# Antibody substitutions against a nucleotidyl transferase domain protein

The target is a polymerase nucleotidyl transferase domain-containing protein from Aurantimonadaceae: MKASNPHEALRLNKQAFLDVLAAYGVTDPRIFGSDARGDFRPNSDLDILVSRTRPMSYSVIARLRREASEALGWPVDLVFDTALKDEVRVDIARDIRSLP

The starting binder is an antibody Fv: VH: QVQLQQSDAELVKPGASVKISCKASGYNFLGRYIHWVKQKPEQGLEWIGYIFPGTGNAKYNEKFKGKATLTADKSSSTAYMQLNSLTSEDSAVYFCKMHHSGYWGQGTTLTVSS VL: DIVMTQSQKFMSTSLGNRVSVTCKASQNIDFFLAWFQQKPGQSPKTLIYSADLRFSGVPDRFTGSGSGTDFTLTINNVQSEDLAEYFCQQGYDDPPTFGGGTKLEIK

Binder residues carry H: for the heavy chain or L: for the light chain, and residues without a prefix belong to the target. Numbering is sequential along each chain. All structures and binding outcomes here are a computer model's predictions, not measurements.

The site is mostly helical. The heavy chain meets the target from Leu12 to Ala23, including the acidic Asp19, and also reaches Met1, Glu67 and Glu70. The light chain covers a more hydrophobic patch around Ala23, Tyr24 and Val60, bordered by Arg54 and Arg63. Each variant is made from the best design so far and compared with it.

## CDR-H3 and the CDR1 loops

What happens with H:H100P? In CDR-H3, H:His100 rests against Asp19, Val20 and Ala23 and forms a hydrogen bond with Glu67.

Result: Computed binding goes down, and the starting design stays. The variant cannot be placed reliably on the target. Proline restricts the backbone and cannot replace the histidine's hydrogen bond, and either may be costly in this sequence.

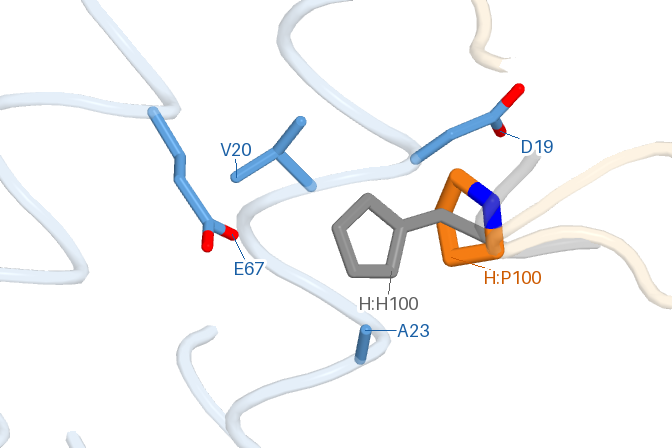
H:H100P beside Asp19, Val20, Ala23 and Glu67, with the old side chain in gray, the new one in orange and target residues in blue. Here and below, any dashes link polar atoms that lie close in one sampled model; the text goes by what most predictions agree on, which may be fewer bonds.

How does L:F32K fare? The ring of L:Phe32, in CDR-L1, lies against Tyr24, Val60 and Arg63.

Result: The variant scores far below the starting design and is dropped. No dependable structure of the complex emerges. Lysine probably suits the spot poorly because it removes a broad nonpolar surface and brings a positive charge near Arg63.

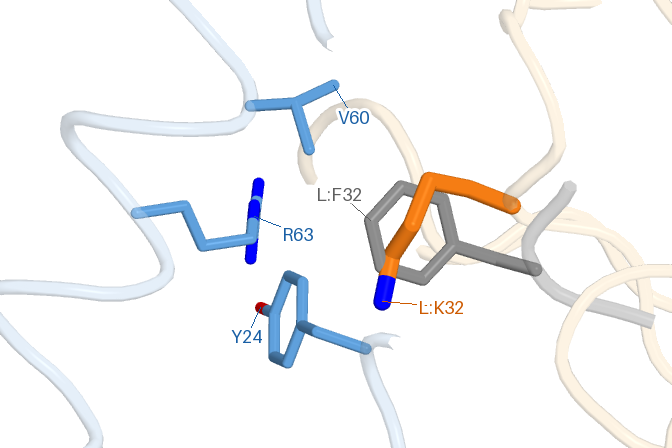
L:F32K with target residues Tyr24, Val60 and Arg63.

What does H:R32Y/H:G54A/H:S101A do? H:Arg32 in CDR-H1 contacts Gln15 and Ala16 and forms a salt bridge with Asp19. H:Gly54 in CDR-H2 only grazes Met1, and H:Ser101 in CDR-H3 only grazes Asp19.

Result: Computed binding goes up, and all three substitutions carry forward. H:Tyr32 lies against Ala16 and Asp19, with hydrogen bonds to Asp19 and to the backbone of Gln15 and Ala16. The two alanines remain marginal contacts. Tyrosine's mix of packing and hydrogen bonding may suit this helix, but this variant alone cannot assign the credit.

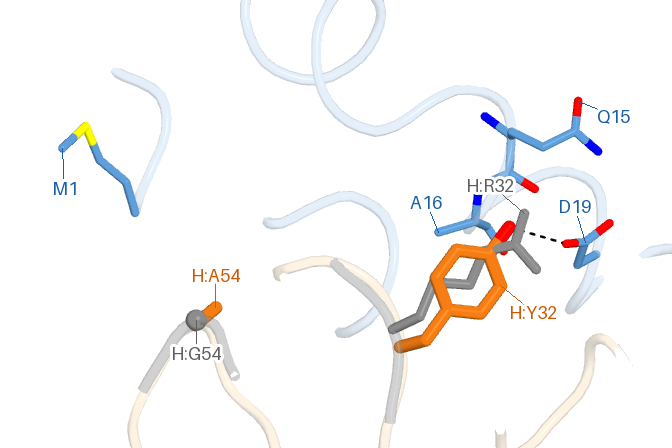
H:R32Y and H:G54A with Met1, Gln15, Ala16 and Asp19.

What follows from H:Y32N/H:Y33N/L:F32V? H:Tyr32 holds the helix around Asp19, H:Tyr33 packs against Glu70 and hydrogen-bonds to it, and L:Phe32 covers Tyr24, Val60 and Arg63.

Result: This combination is expected to reduce affinity greatly and is discarded. Its position on the target is uncertain. Exchanging three rings for shorter side chains probably removes packing from both chains, though the individual costs cannot be separated.

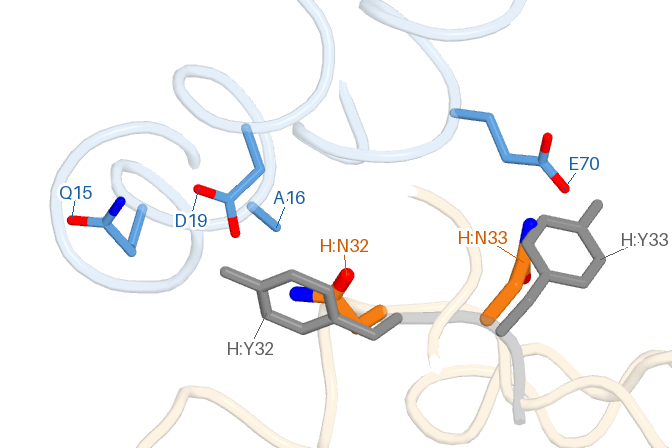
H:Y32N and H:Y33N with Gln15, Ala16, Asp19 and Glu70.

What if H:Y32R restores the arginine while both new alanines stay? The outgoing tyrosine bonds to Gln15, Ala16 and Asp19.

Result: The variant scores below the best design so far, so tyrosine stays. H:Arg32 now only brushes Gln15 and Asp19, without its original salt bridge. This isolates a preference for tyrosine in this background, plausibly because a rigid ring fits the helix better than a flexible charged chain.

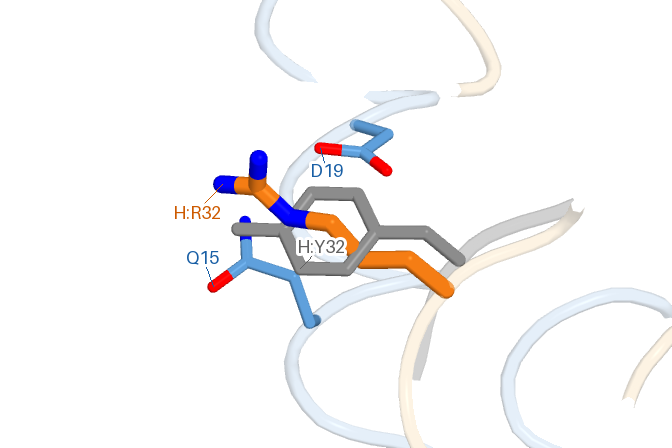
H:Y32R near Gln15 and Asp19, with the previous binder overlaid on the new pose.

How does H:H100P fare now that H:Tyr32, H:Ala54 and H:Ala101 are present? The histidine still contacts Asp19, Val20 and Ala23 and bonds to Glu67.

Result: This time the substitution is expected to enhance affinity, and it is kept. H:Pro100 sits against Asp19 and Val20, giving up the Ala23 contact and the Glu67 bond. The earlier substitutions, one of them immediately adjacent, may favor a loop shape that proline can stabilize. The same substitution can therefore have opposite effects in different backgrounds.

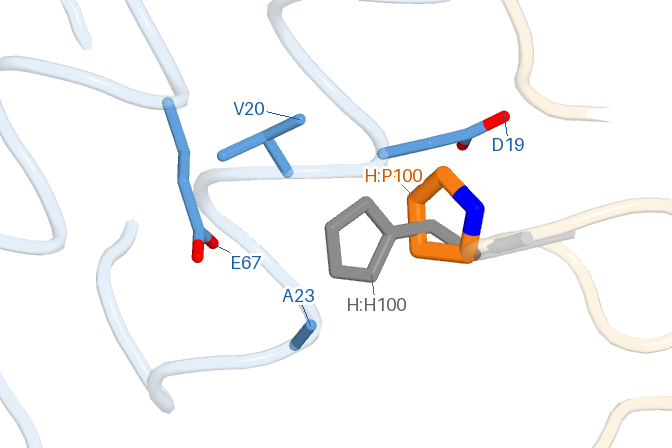
H:H100P with Asp19, Val20, Ala23 and Glu67.

## CDR-H1 and CDR-H2

What is the effect of H:Y32F/H:F52Y, which removes one hydroxyl and adds another? H:Tyr32 hydrogen-bonds to Asp19 and the nearby backbone, while H:Phe52 in CDR-H2 leans on Glu70.

Result: Computed binding goes down sharply, and neither substitution is kept. The model settles on no clear arrangement. Phenylalanine cannot make the side-chain hydrogen bonds of H:Tyr32, a plausible cause, but the added hydroxyl on H:Tyr52 could also fit poorly.

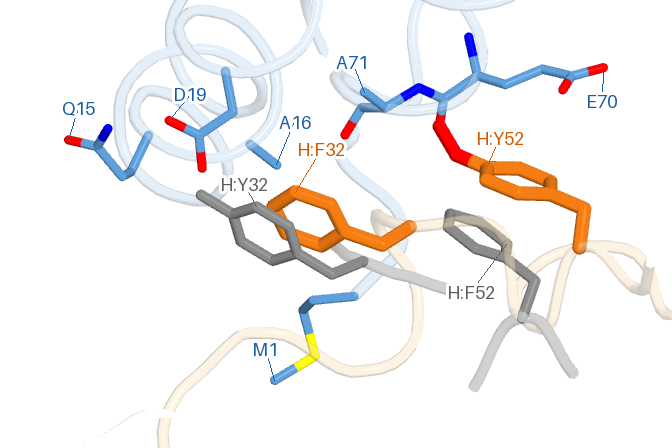
H:Y32F/H:F52Y with Met1, Gln15, Ala16, Asp19, Glu70 and Ala71.

How does CDR-H1 respond to H:N28S/H:G31D? H:Asn28 hydrogen-bonds to Asn13 and the backbone of Leu12, and H:Gly31 lightly touches Ala16 and Ala71.

Result: The pair scores far below the best design so far and is set aside. Its contacts cannot be read with confidence. Serine may be too short to keep the asparagine's bonds, and aspartate may crowd a charge against two nonpolar alanines.

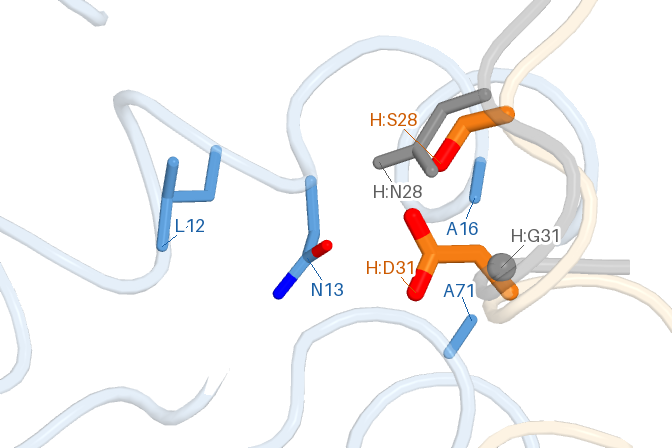
H:N28S/H:G31D with Leu12, Asn13, Ala16 and Ala71.

## The light-chain loops and the aromatic contacts

What comes of L:I29V/L:F55H? Neither L:Ile29 in CDR-L1 nor L:Phe55 in CDR-L2 has a consistent contact with the target.

Result: The variant scores above the best design so far and replaces it. L:Val29 and L:His55 make no lasting contact either, so the contacts do not explain the gain. An indirect effect on loop shape, from one substitution or both, is possible.

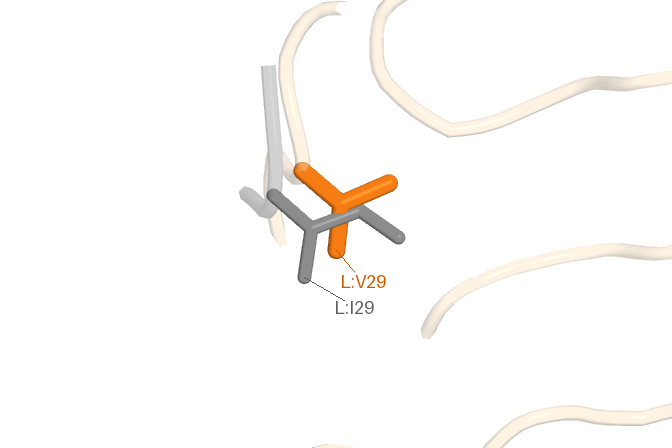
L:I29V, with no target residue near enough to be shown.

What does L:G91S/L:D94A do in CDR-L3? The backbone of L:Gly91 hydrogen-bonds to Arg63, while L:Asp94 has no regular partner on the target.

Result: Computed binding goes down, so the pair is dropped. L:Ser91 keeps the backbone bond and L:Ala94 gains no stable contact, leaving no visible cause. Serine might restrict the loop, or losing the aspartate might weaken a longer-range attraction to the target's arginines.

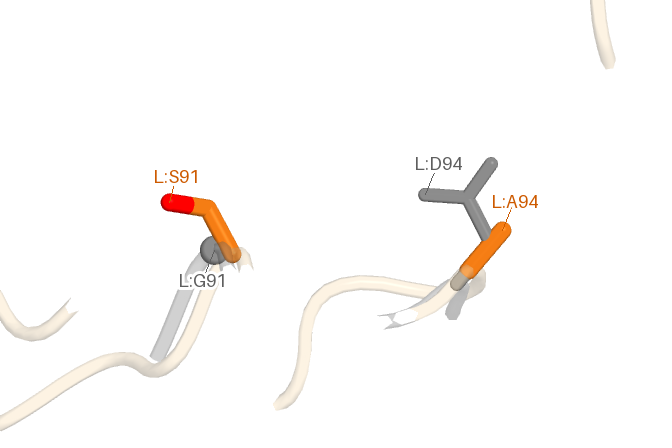
L:G91S/L:D94A, with no target residue close enough to be drawn.

How does H:F52N/L:L53F compare? H:Phe52 rests on Glu70, and L:Leu53 in CDR-L2 skims Ala22, Ala23 and Arg54.

Result: A large reduction in affinity is expected, and the variant is not retained. No trustworthy placement is found. Asparagine may lose the packing against Glu70, while the bulkier L:Phe53 may crowd the other side of the site.

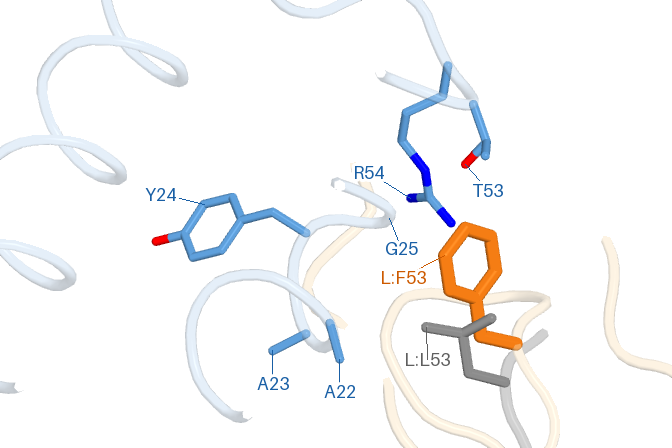
L:L53F with Ala22, Ala23, Tyr24, Gly25, Thr53 and Arg54.

What happens with H:Y32G/H:Y33D/L:F31V? H:Tyr32 packs against and bonds to Ala16 and Asp19, and H:Tyr33 does the same with Glu70. L:Phe31 in CDR-L1 lies against Tyr24, Arg54 and Val60.

Result: Computed binding falls steeply, and the best design so far stands. The modelled complex is too uncertain to inspect. Three rings are again lost together, and H:Asp33 would bring a negative charge near Glu70, so both poorer packing and repulsion are plausible.

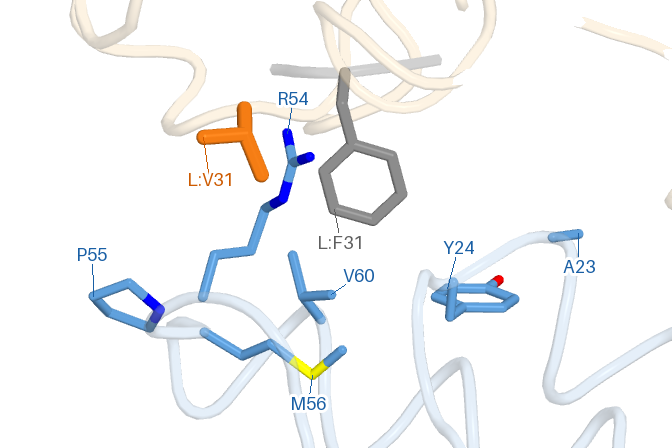
L:F31V with Ala23, Tyr24, Arg54, Pro55, Met56 and Val60.

## The loops facing Arg63 and Asp19

What does L:Y92F change? L:Tyr92 in CDR-L3 hydrogen-bonds to Arg63 through its backbone.

Result: The variant scores about level with the best design so far, and tyrosine stays. L:Phe92 keeps the backbone bond, while elsewhere H:Leu30 loses its packing against Met1. This suggests that neither the hydroxyl nor the Met1 contact contributes much.

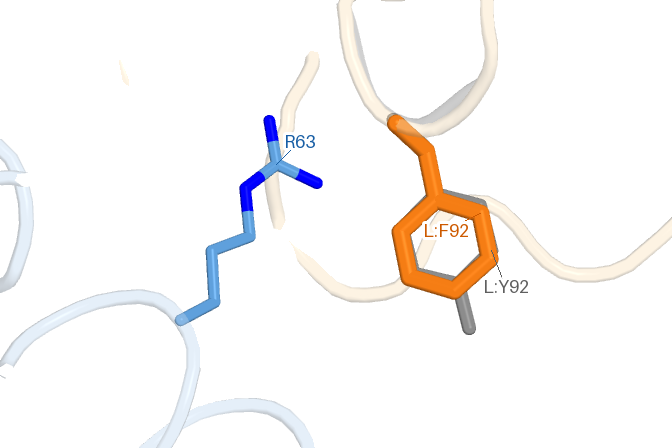
L:Y92F beside Arg63.

How does L:L33V fare? L:Leu33 follows the two CDR-L1 phenylalanines but has no persistent target contact of its own.

Result: Computed binding is essentially unchanged, and leucine is retained. Valine also makes no regular contact, and the smaller hydrophobic side chain probably supports the loop about equally well.

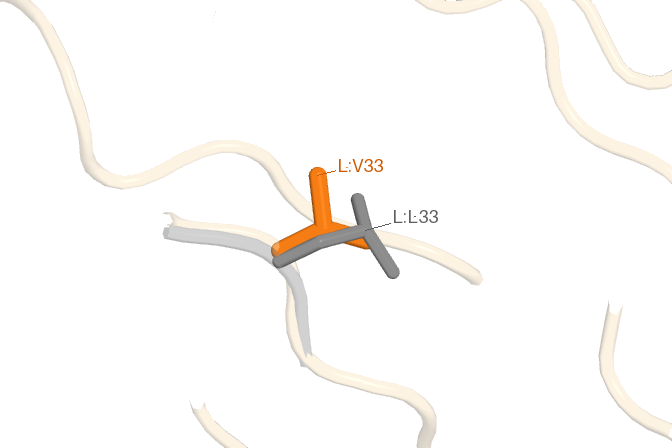
L:L33V, with no target residue near enough to appear.

What is the effect of L:F31Q/L:Y49F/L:Y92E? L:Phe31 contacts Tyr24, Arg54 and Val60, the framework residue L:Tyr49 rests on Ala23, and the backbone of L:Tyr92 bonds to Arg63.

Result: Together these are expected to reduce affinity, and none carries forward. L:Gln31 only brushes Tyr24, Arg54, Pro55, Met56 and Val60. L:Phe49 still rests on Ala23, L:Glu92 forms a salt bridge with Arg63, and L:Leu53 gains packing against Tyr24 and Gly25. The lost ring of L:Phe31 may outweigh these additions, although it is not tested alone.

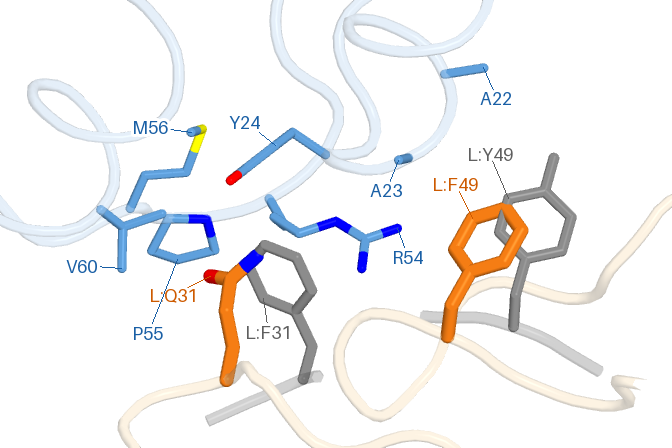
L:F31Q and L:Y49F with Ala22, Ala23, Tyr24, Arg54, Pro55, Met56 and Val60.

What follows from H:Y32F/H:P100E? H:Tyr32 bonds to Asp19 and the backbone of Ala16, and H:Pro100 sits against Asp19 and Val20.

Result: The variant scores far below the best design so far and is discarded. No convincing bound arrangement emerges. Glutamate may be repelled by Asp19 and may loosen the loop. Both variants containing H:Phe32 fare badly, which hints that the tyrosine hydroxyl matters, but each includes a second substitution.

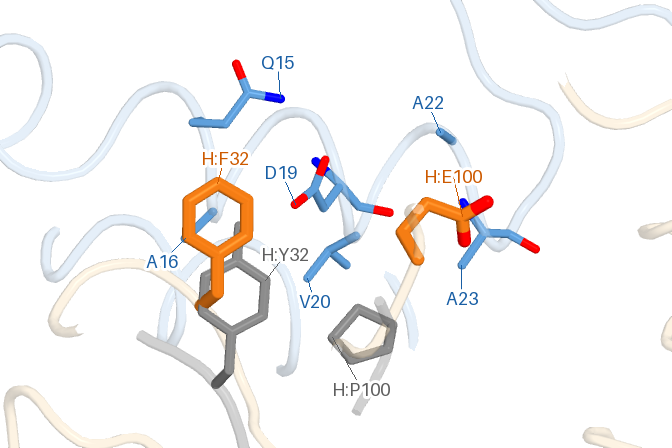
H:Y32F/H:P100E with Gln15, Ala16, Asp19, Val20, Ala22 and Ala23.

What does L:G91S do by itself? The glycine's contact is a backbone hydrogen bond to Arg63.

Result: Computed binding holds about steady, and glycine stays. Serine makes the same bond, which needs no particular side chain. The earlier loss with L:G91S/L:D94A therefore probably comes from L:D94A or from the combination.

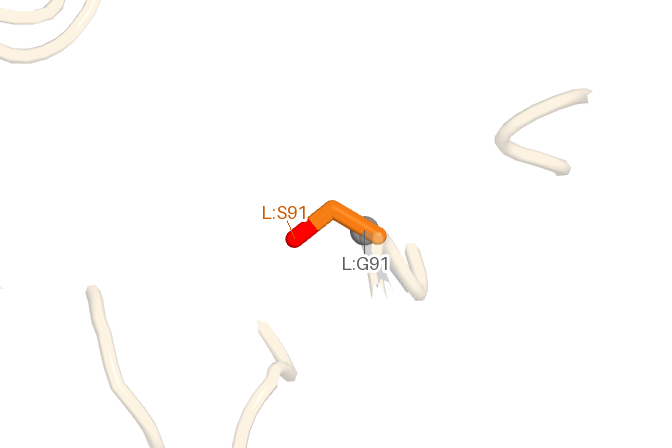
L:G91S, shown without target residues because none is close enough to be drawn.

## The whole interface

The best design overall carries H:R32Y/H:G54A/H:H100P/H:S101A and L:I29V/L:F55H. It scores far above the starting design, and its predicted interface is moderately confident.

Final sequence: VH: QVQLQQSDAELVKPGASVKISCKASGYNFLGYYIHWVKQKPEQGLEWIGYIFPATGNAKYNEKFKGKATLTADKSSSTAYMQLNSLTSEDSAVYFCKMHPAGYWGQGTTLTVSS VL: DIVMTQSQKFMSTSLGNRVSVTCKASQNVDFFLAWFQQKPGQSPKTLIYSADLRHSGVPDRFTGSGSGTDFTLTINNVQSEDLAEYFCQQGYDDPPTFGGGTKLEIK

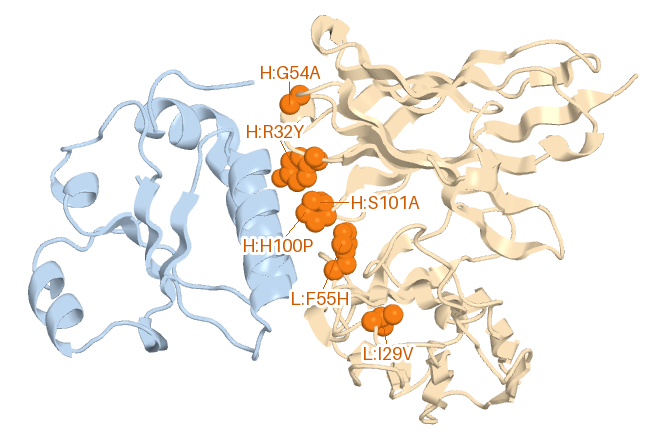
The final complex, with the target in pale blue, the binder in pale orange and side chains that differ from the start as orange spheres.

On the heavy chain, the predictions favor H:Tyr32, which both packs and hydrogen-bonds at Ala16 and Asp19. It is preferred to arginine despite the acidic partner. H:Pro100 is favored against Asp19 and Val20, but only once H:R32Y/H:G54A/H:S101A is in place. The predictions also support keeping the amide of H:Asn28 at Leu12 and Asn13 and the rings of H:Tyr33 and H:Phe52 at Glu70, though that evidence comes from combined substitutions.

On the light chain, they favor the aromatic L:Phe31 and L:Phe32 over Tyr24 and Val60, with the more direct evidence for L:Phe32. L:Tyr49 and L:Ser50 contact Ala23, and L:Ser50 and L:Asp52 hold Arg54, but none of these is tested alone. L:Gly91 and L:Tyr92 meet Arg63 through their backbones and tolerate serine and phenylalanine, respectively. L:Val29 and L:His55 are favored as a pair, for reasons the contacts do not reveal.

The predictions argue against lysine in place of L:Phe32 and against trading several interface rings for small or polar side chains. More tentatively, they disfavor acidic residues facing Asp19 or Glu70, and the removal of L:Asp94 or the hydroxyl of H:Tyr32.